# Designing a minibinder for TATA-box binding protein

The target is TATA-box binding protein from Pentapetalae.

Target sequence: MPRILNTYSLMRFQRFAAVIMRIRDPKTTALIFASGKMVCTGAKSEQQSKLAARKYARIIQKLGFPAKFKDFKIQNIVGSCDVKFPIRLEGLAYAHGAFSSYEPELFPGLIYRMKQPKIVLLIFVSGKIVLTGAKVRDETYAAFENIYPVLNEFRKVQQ

Starting binder: PPEIEIFPTARVGEMGEEDARLIIIASLFSGGREAFREERPELSDEELDARFLAFLARALARQ

Here is the predicted structure of the unmutated complex.
């Protein structure tokens, strides 16, 4: 059992299944797949990511599953920011339909798949933005510079 | 422009291009989930995770 953490085993939507595990120190989330592979996110540094991954591997081992801390690698970097204004996601999705996935009945955010640079963005009505898939910081910054005019165009204006 | 906070996503175990979608989905679970929590504070952790994963899996199925 994970220590004091909610552990979920999500049945597959289509062919996706993972156990979601969280620890408080370092505060992180891990997705653990049926293959035994793991992705750890939310740490503030590579050192903390490695520490967290070791803790997850030990928890899984104590549960009796074959897990080992092997082939650890920083896979990509994630950017997070808040543009401080609300965004009309429905309008953005309509205008940029080829890049956008937006299902507000299921989830209140929009997935934007930018091609140059190749970055996936998650955009919320609140103006909170997550950018992932970058190998270097410059890609994250470039993606933000590319999306910012779009966000501003679809800014939700209050009285 | 606003300040962008940068943080890593790490993997354990050998992963190739066939795992790229899973890595992207996982990488969104820290920042994106926190923002979702703020939008829907009434949802339980289980409901929030289920909706988020379902949406991401569907939205990113086509690469």
């Amino acid at each position: 059992m994970p220590r004091i953490l909610n552990t979920y085993s999500l049945m597959r939507f289509q062919r996706f299944a993972a156990v979601i595990m969280r620890i408080r120190d370092p505060k992180t989330t891990a997705l653990i797949f049926a293959s035994g592979k793991m992705v750890c996110t939310g740490a503030k540094s590579e050192q903390q990511s490695k520490l967290a991954a070791r803790k997850y591997a030990r928890i899984i081992q104590k549960l009796g599953f074959p897990a080992k801390f092997k082939d650890f690698k920083i896979q990509n970097i994630v950017g997070s920011c808040d543009v401080k204004f609300p965004i009309r996601l429905e309008g953005l999705a309509y205008a940029h339909g080829a890049f956008s996935s937006y299902e507000p009945e299921l989830f209140p955010g929009l997935i934007y798949r930018m091609k140059q640079p190749k970055i996936v963005l998650l955009i919320f009505v609140s103006g909170k933005i997550v950018l992932t898939g970058a190998k270097v910081r410059d890609e994250t910054y470039a993606a933000f510079e590319n999306i910012y005019p779009v966000l501003n165009e679809f800014r939700k204006v209050q009285q | 422009p606003p300040e962008i906070e940068i943080f890593p996503t790490a993997r354990v175990g050998e992963m190739g291009e066939e795992d790229a979608r899973l890595i992207i989905i996982a990488s969104l679970f820290s920042g994106g989930r926190e923002a979702f929590r703020e939008e829907r504070p009434e949802l339980s952790d289980e409901e929030l995770d289920a909706r988020f994963l379902a949406f991401l899996a569907r939205a990113l199925a086509r690469q």

All structures and binding effects described here are predicted by computation, not measured in a laboratory.

## Both helices and the start of the strand

In the starting binder, our first reference, Ala35 rests against target Phe124 and Lys128, and Arg58 forms a salt bridge with target Glu103. Would changing alanine 35 to proline and arginine 58 to alanine loosen the binder's hold?

Yes, the predicted hold weakens, so the reference stays. Pro35 keeps the same neighbours, but Ala58 loses the bridge. That loss, or proline straining the first helix, could be responsible.

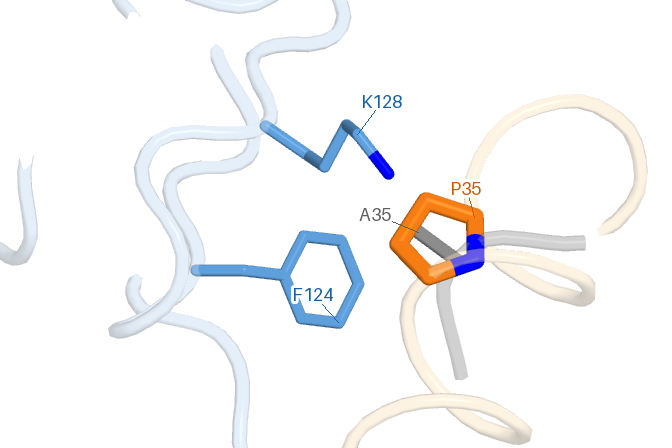
Alanine 35 to proline near target Phe124 and Lys128, with the old side chain gray, the new one orange and target residues blue. Each close-up shows one of several predicted models, with close polar atoms joined by dashes; the description keeps to bonds found in a majority of the models.

On the binder's strand, Ile6 touches target Ile77, Arg137 and Thr140. Is isoleucine 6 to glutamate an improvement or a regression?

A predicted improvement, and this design becomes the reference. Glu6 still touches Ile77 and forms a salt bridge with Arg137. A polar tip probably suits this partly charged site better than pure hydrocarbon.

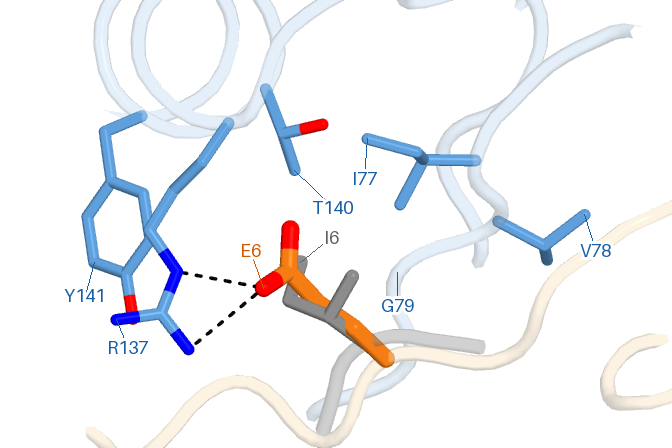
Isoleucine 6 to glutamate, with target Ile77, Arg137 and Thr140.

Phe55, in the binder's second helix, lies among target Ser101, Glu103, Leu106, Phe107 and Ile111. What is the call on phenylalanine 55 to threonine: keep, cut or indifferent?

Indifferent: computed binding is flat, and the reference stands. Thr55 reaches only Phe107. New hydrogen bonds from binder Arg51 to the target's backbone may offset the lost packing.

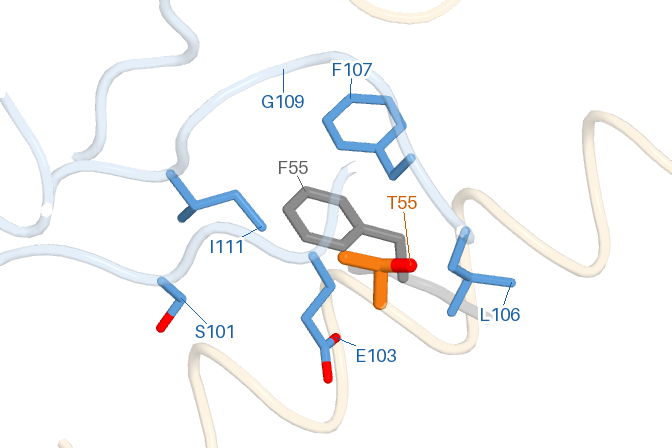
Phenylalanine 55 to threonine, with target Glu103, Leu106, Phe107 and Ile111.

Binder Arg21, in the first helix, only grazes target Phe16. So, arginine 21 to methionine: good idea or bad?

Neither, really. Predicted binding holds steady, and arginine stays. Methionine is just as distant from Phe16, suggesting that this position contributes little.

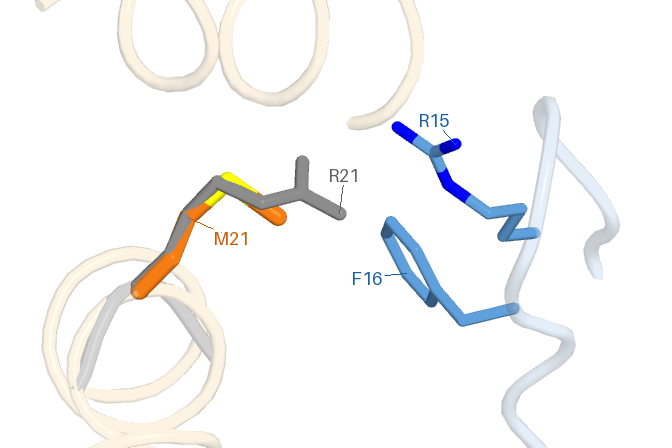
Arginine 21 to methionine, with target Arg15 and Phe16.

## The strand, the loop and the first helix

Binder Ala10 makes a backbone hydrogen bond with target Cys40 and touches Phe72, while binder Met15 lies along target Lys37, Met38 and Val39. How does binding fare with alanine 10 to leucine plus methionine 15 to isoleucine?

It is predicted to suffer, and neither change is kept. Leu10 additionally reaches target Ser49, Lys50, Lys73 and Ile74, but Ile15 has no lasting contact. Crowding by leucine or the loss of methionine's reach could explain it.

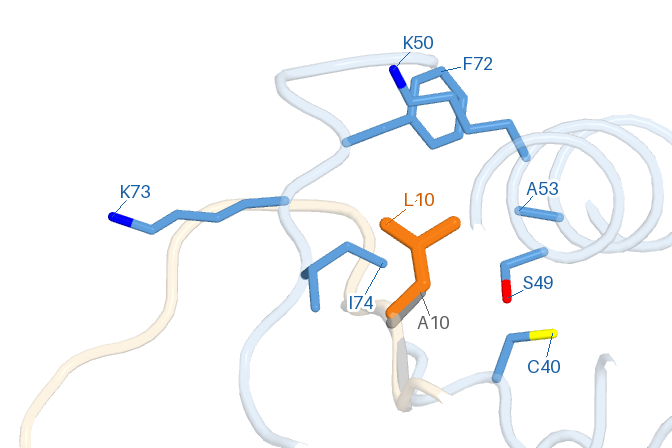
Alanine 10 to leucine, with target Cys40, Ser49, Lys50, Phe72 and Ile74.

Binder Thr9 pairs its backbone with target Gln75 and Asn76 and makes a further hydrogen bond to Asn76. Would threonine 9 to methionine compromise the hold?

Unlikely; the modelled hold stays about the same, and so does the reference. Met9 preserves the pairing and gains contact with target Val39 and Thr41, perhaps compensating for the missing hydroxyl.

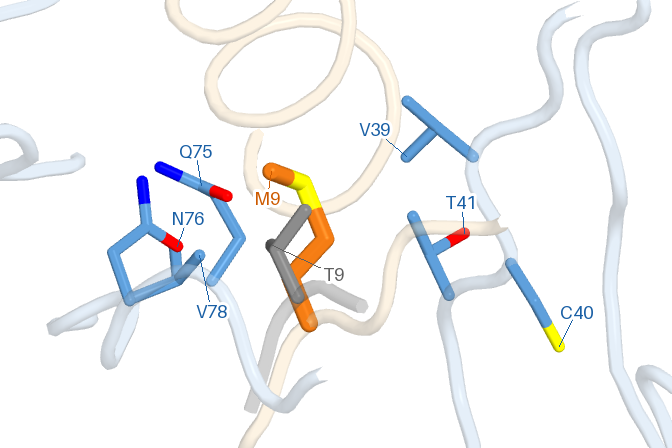
Threonine 9 to methionine, with target Val39, Thr41, Gln75 and Asn76.

Ile23, in the binder's first helix, leans on target Gln75. Is isoleucine 23 to valine a step forward or back?

Neither; it is predicted to perform on par and is not adopted. Valine still reaches Gln75, so isoleucine's extra carbon seems dispensable.

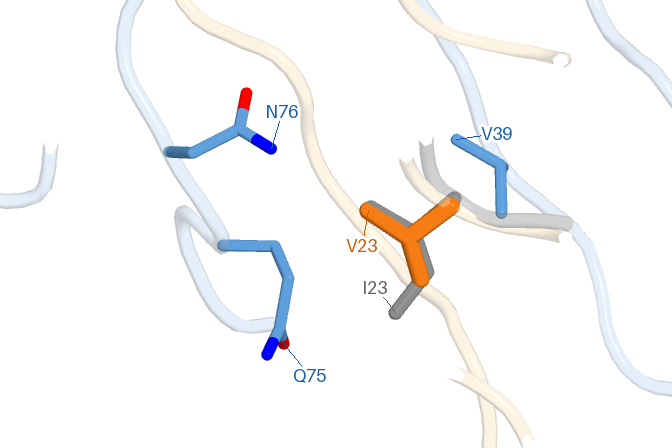
Isoleucine 23 to valine, with target Val39, Gln75 and Asn76.

Target Lys37 has a hydrogen bond to the backbone of binder Glu14 and a salt bridge with binder Asp19. Should glutamate 14 to proline with aspartate 19 to alanine be kept or cut?

Cut, since computed binding worsens. Pro14 only skims target Lys37 and Asp71, and Ala19 makes no stable contact. Releasing Lys37 is the likely cost, though the blame cannot be divided between the changes.

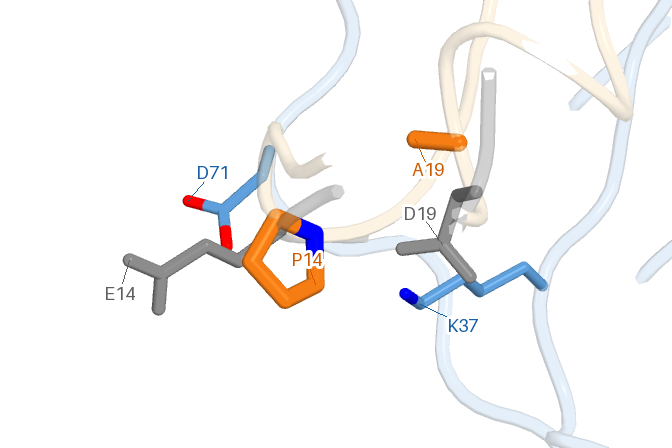
Glutamate 14 to proline and aspartate 19 to alanine, with target Lys37 and Asp71.

Binder Val12 pairs its backbone with target Met38 and touches Phe69, while binder Leu28 meets target Leu122, Val130 and Thr132. How about valine 12 to proline with leucine 28 to valine?

A bad idea: predicted binding drops sharply, and the reference stays. Pro12 loses the pairing, and Val28 no longer reaches Val130. Proline has no backbone NH to donate and plausibly disrupts the strand, but the shorter Val28 may contribute too.

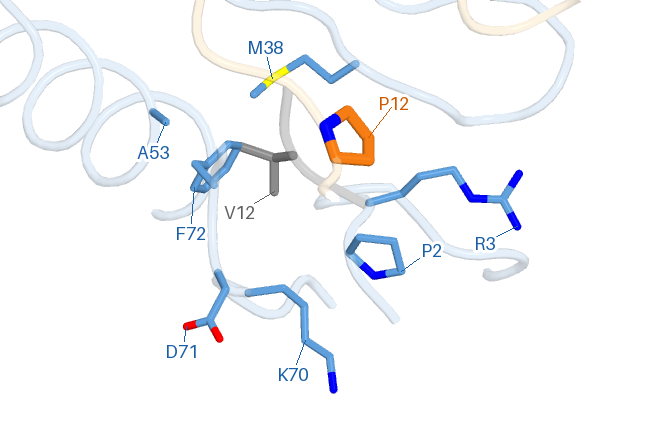
Valine 12 to proline, with target Met38, Lys70, Asp71 and Phe72.

In the binder's loop, Glu14 holds target Lys37 through its backbone. What is the outcome of glutamate 14 to arginine?

Modelled binding is essentially unchanged, so glutamate remains. Arg14 keeps that bond and touches target Asp71. Charge seems to matter little where the backbone makes the link.

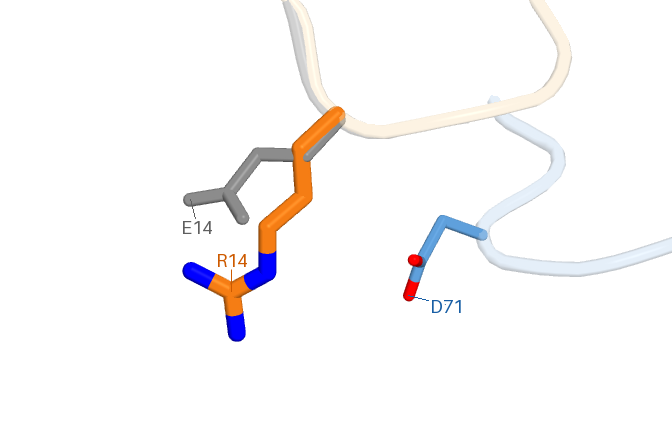
Glutamate 14 to arginine, with target Asp71.

## Around the target's Val78

Gly31, in the binder's first helix, scarcely reaches target Val130. Would glycine 31 to alanine weaken the hold?

Unlikely; the hold is expected to tighten, and this design becomes the reference. The added methyl settles against Val130, probably filling a small hydrophobic gap. Alanine also favors a helix more than glycine does.

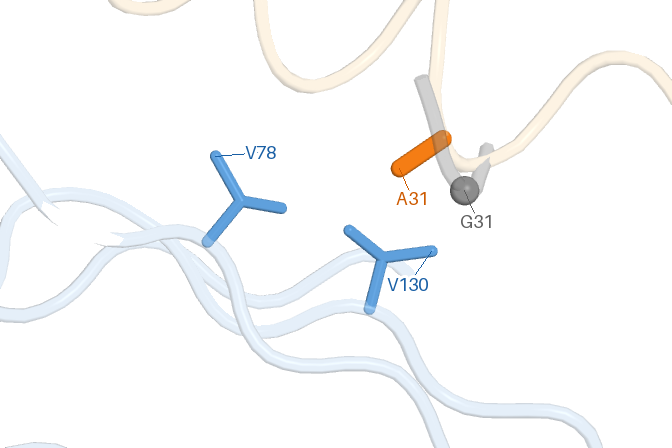
Glycine 31 to alanine, with target Val78 and Val130.

Binder Phe7 covers target Gly42 and pairs its backbone with Val78, while binder Glu38 forms a salt bridge with target Lys128. Does phenylalanine 7 to tryptophan with glutamate 38 to aspartate improve on the reference or fall behind?

Neither; the prediction is about level, and both are set aside. Trp7 keeps the pairing and lies against target Val78 and Ser80, while Asp38 retains the bridge. Each change preserves its residue's chemical character, which may explain the tolerance.

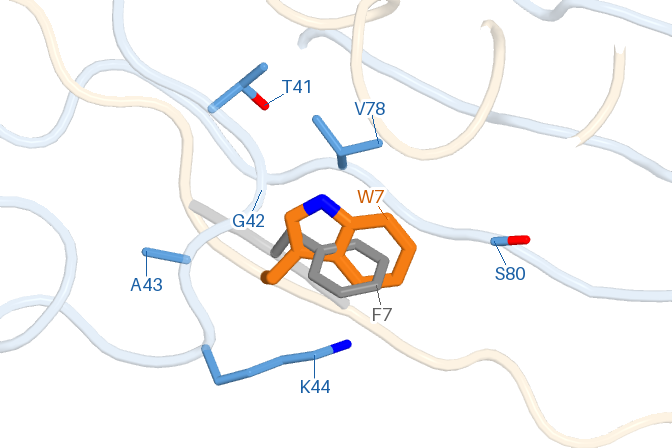
Phenylalanine 7 to tryptophan, with target Gly42, Lys44, Val78 and Ser80.

With binder Phe7 still over target Gly42 and paired with Val78, what is the call on phenylalanine 7 to leucine?

Cut; predicted binding worsens. Leu7 keeps the backbone pairing but leaves Gly42 and finds no replacement. A broad aromatic ring, as in phenylalanine or tryptophan, seems to cover this surface better.

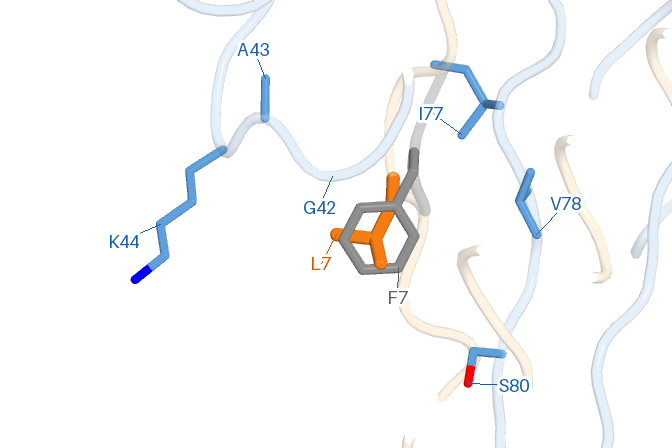
Phenylalanine 7 to leucine, with target Gly42, Lys44 and Val78.

Binder Thr9 touches target Thr41, pairs with Gln75 and Asn76, and makes an extra hydrogen bond to Asn76; binder Ser30 hydrogen-bonds to Thr41. Threonine 9 to valine with serine 30 to alanine: good idea or bad?

Good idea: computed affinity rises, and both changes enter the reference. Val9 keeps the pairing and nestles against target Asn76, Ile77 and Val78. Ala30 touches target Thr29, and Thr41 now bonds to the backbone of binder Pro8. Removing hydroxyls may make this patch easier to bury, though neither change earns the credit alone.

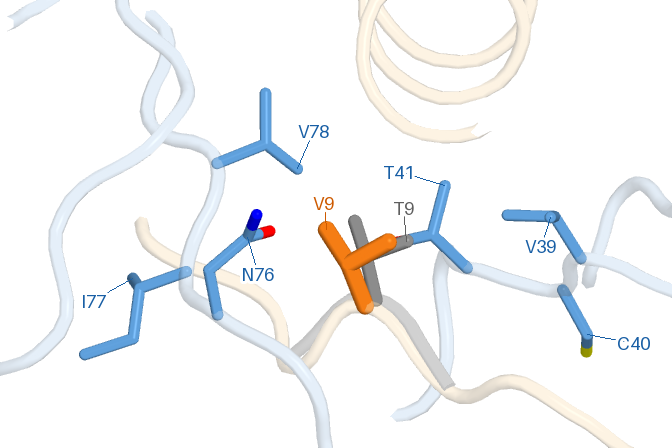
Threonine 9 to valine, with target Thr41, Asn76, Ile77 and Val78.

## Near the target's Arg137, Lys44 and Thr41

Binder Glu6 touches target Ile77, forms a salt bridge with Arg137 and hydrogen-bonds to Thr140. How does glutamate 6 to tyrosine affect binding?

Predicted binding barely moves, and glutamate stays. Tyr6 lies against the same residues without either polar bond. The salt bridge thus appears replaceable, perhaps because an aromatic ring also sits well beside arginine.

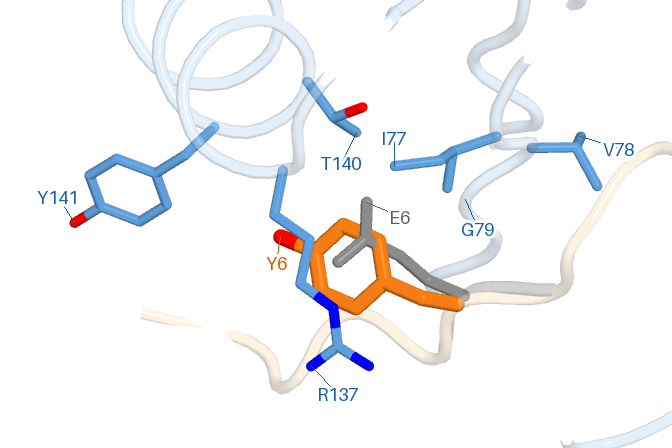
Glutamate 6 to tyrosine, with target Ile77, Arg137 and Thr140.

Binder Glu5 forms a salt bridge with target Lys44 and pairs its backbone with Ser80. Would glutamate 5 to lysine compromise the hold?

Probably not; the modelled hold is about the same, and the reference is retained. Lys5 loses the bridge but keeps the pairing, which is presumably the more important link.

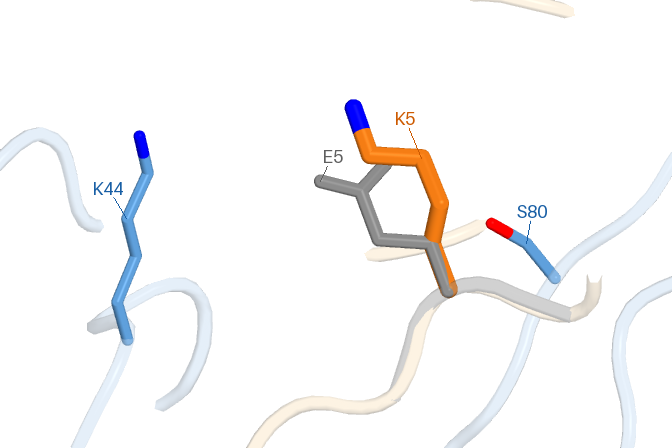
Glutamate 5 to lysine, with target Lys44 and Ser80.

Binder Ala30 touches target Thr29. Is alanine 30 to phenylalanine an improvement or a regression?

Neither; it is computed to be on par, so alanine stays. The ring reaches target Thr41 and Gly42, but the bond between Thr41 and the backbone of binder Pro8 disappears. Gain and loss may cancel.

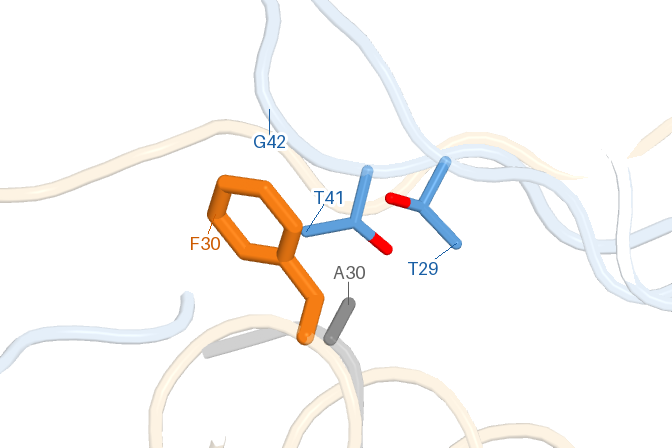
Alanine 30 to phenylalanine, with target Thr29, Thr41 and Gly42.

## The whole interface

Which design comes out best?

It combines isoleucine 6 to glutamate, threonine 9 to valine, serine 30 to alanine and glycine 31 to alanine. It is predicted to bind far better than the starting binder, with a confidently modelled interface.

Its sequence: PPEIEEFPVARVGEMGEEDARLIIIASLFAAGREAFREERPELSDEELDARFLAFLARALARQ

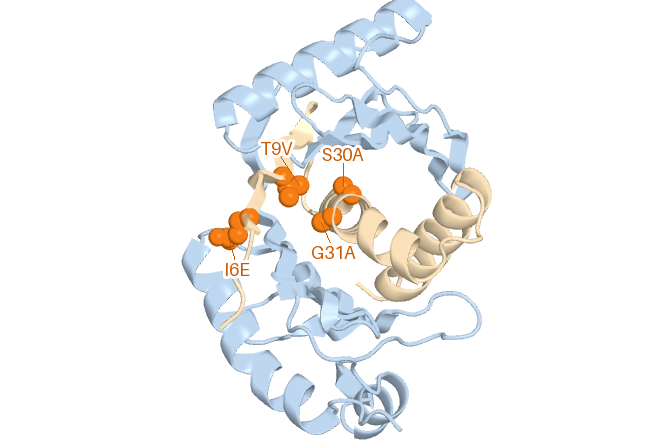
The final complex, with the target pale blue, the binder pale orange and side chains that differ from the start as orange spheres.

What does this target want from a binder?

The predictions favor a strand, binder residues 5 to 12, whose backbone pairs with target Met38, Cys40, Lys73, Gln75, Asn76, Val78 and Ser80. Along it they prefer glutamate or tyrosine at position 6, facing target Arg137, and an aromatic ring at 7. In the first helix they favor alanine over glycine at 31, against target Val130, and nonpolar residues at 30 and strand position 9 together.

The best model also sets binder Leu28, Phe36 and Phe52 against a largely hydrophobic surface including target Phe107, Leu122, Phe124 and Val130, though none is tested alone. The tested changes at binder positions 5, 21, 23 and 55, and arginine at 14, have little predicted effect.

The predictions argue against leucine at binder position 7. They also disfavor proline at 12, 14 or 35, leucine at 10, isoleucine at 15, valine at 28, and giving up the salt bridges of binder Asp19 and Arg58. Each of those comes from a paired change, so its individual cost remains uncertain.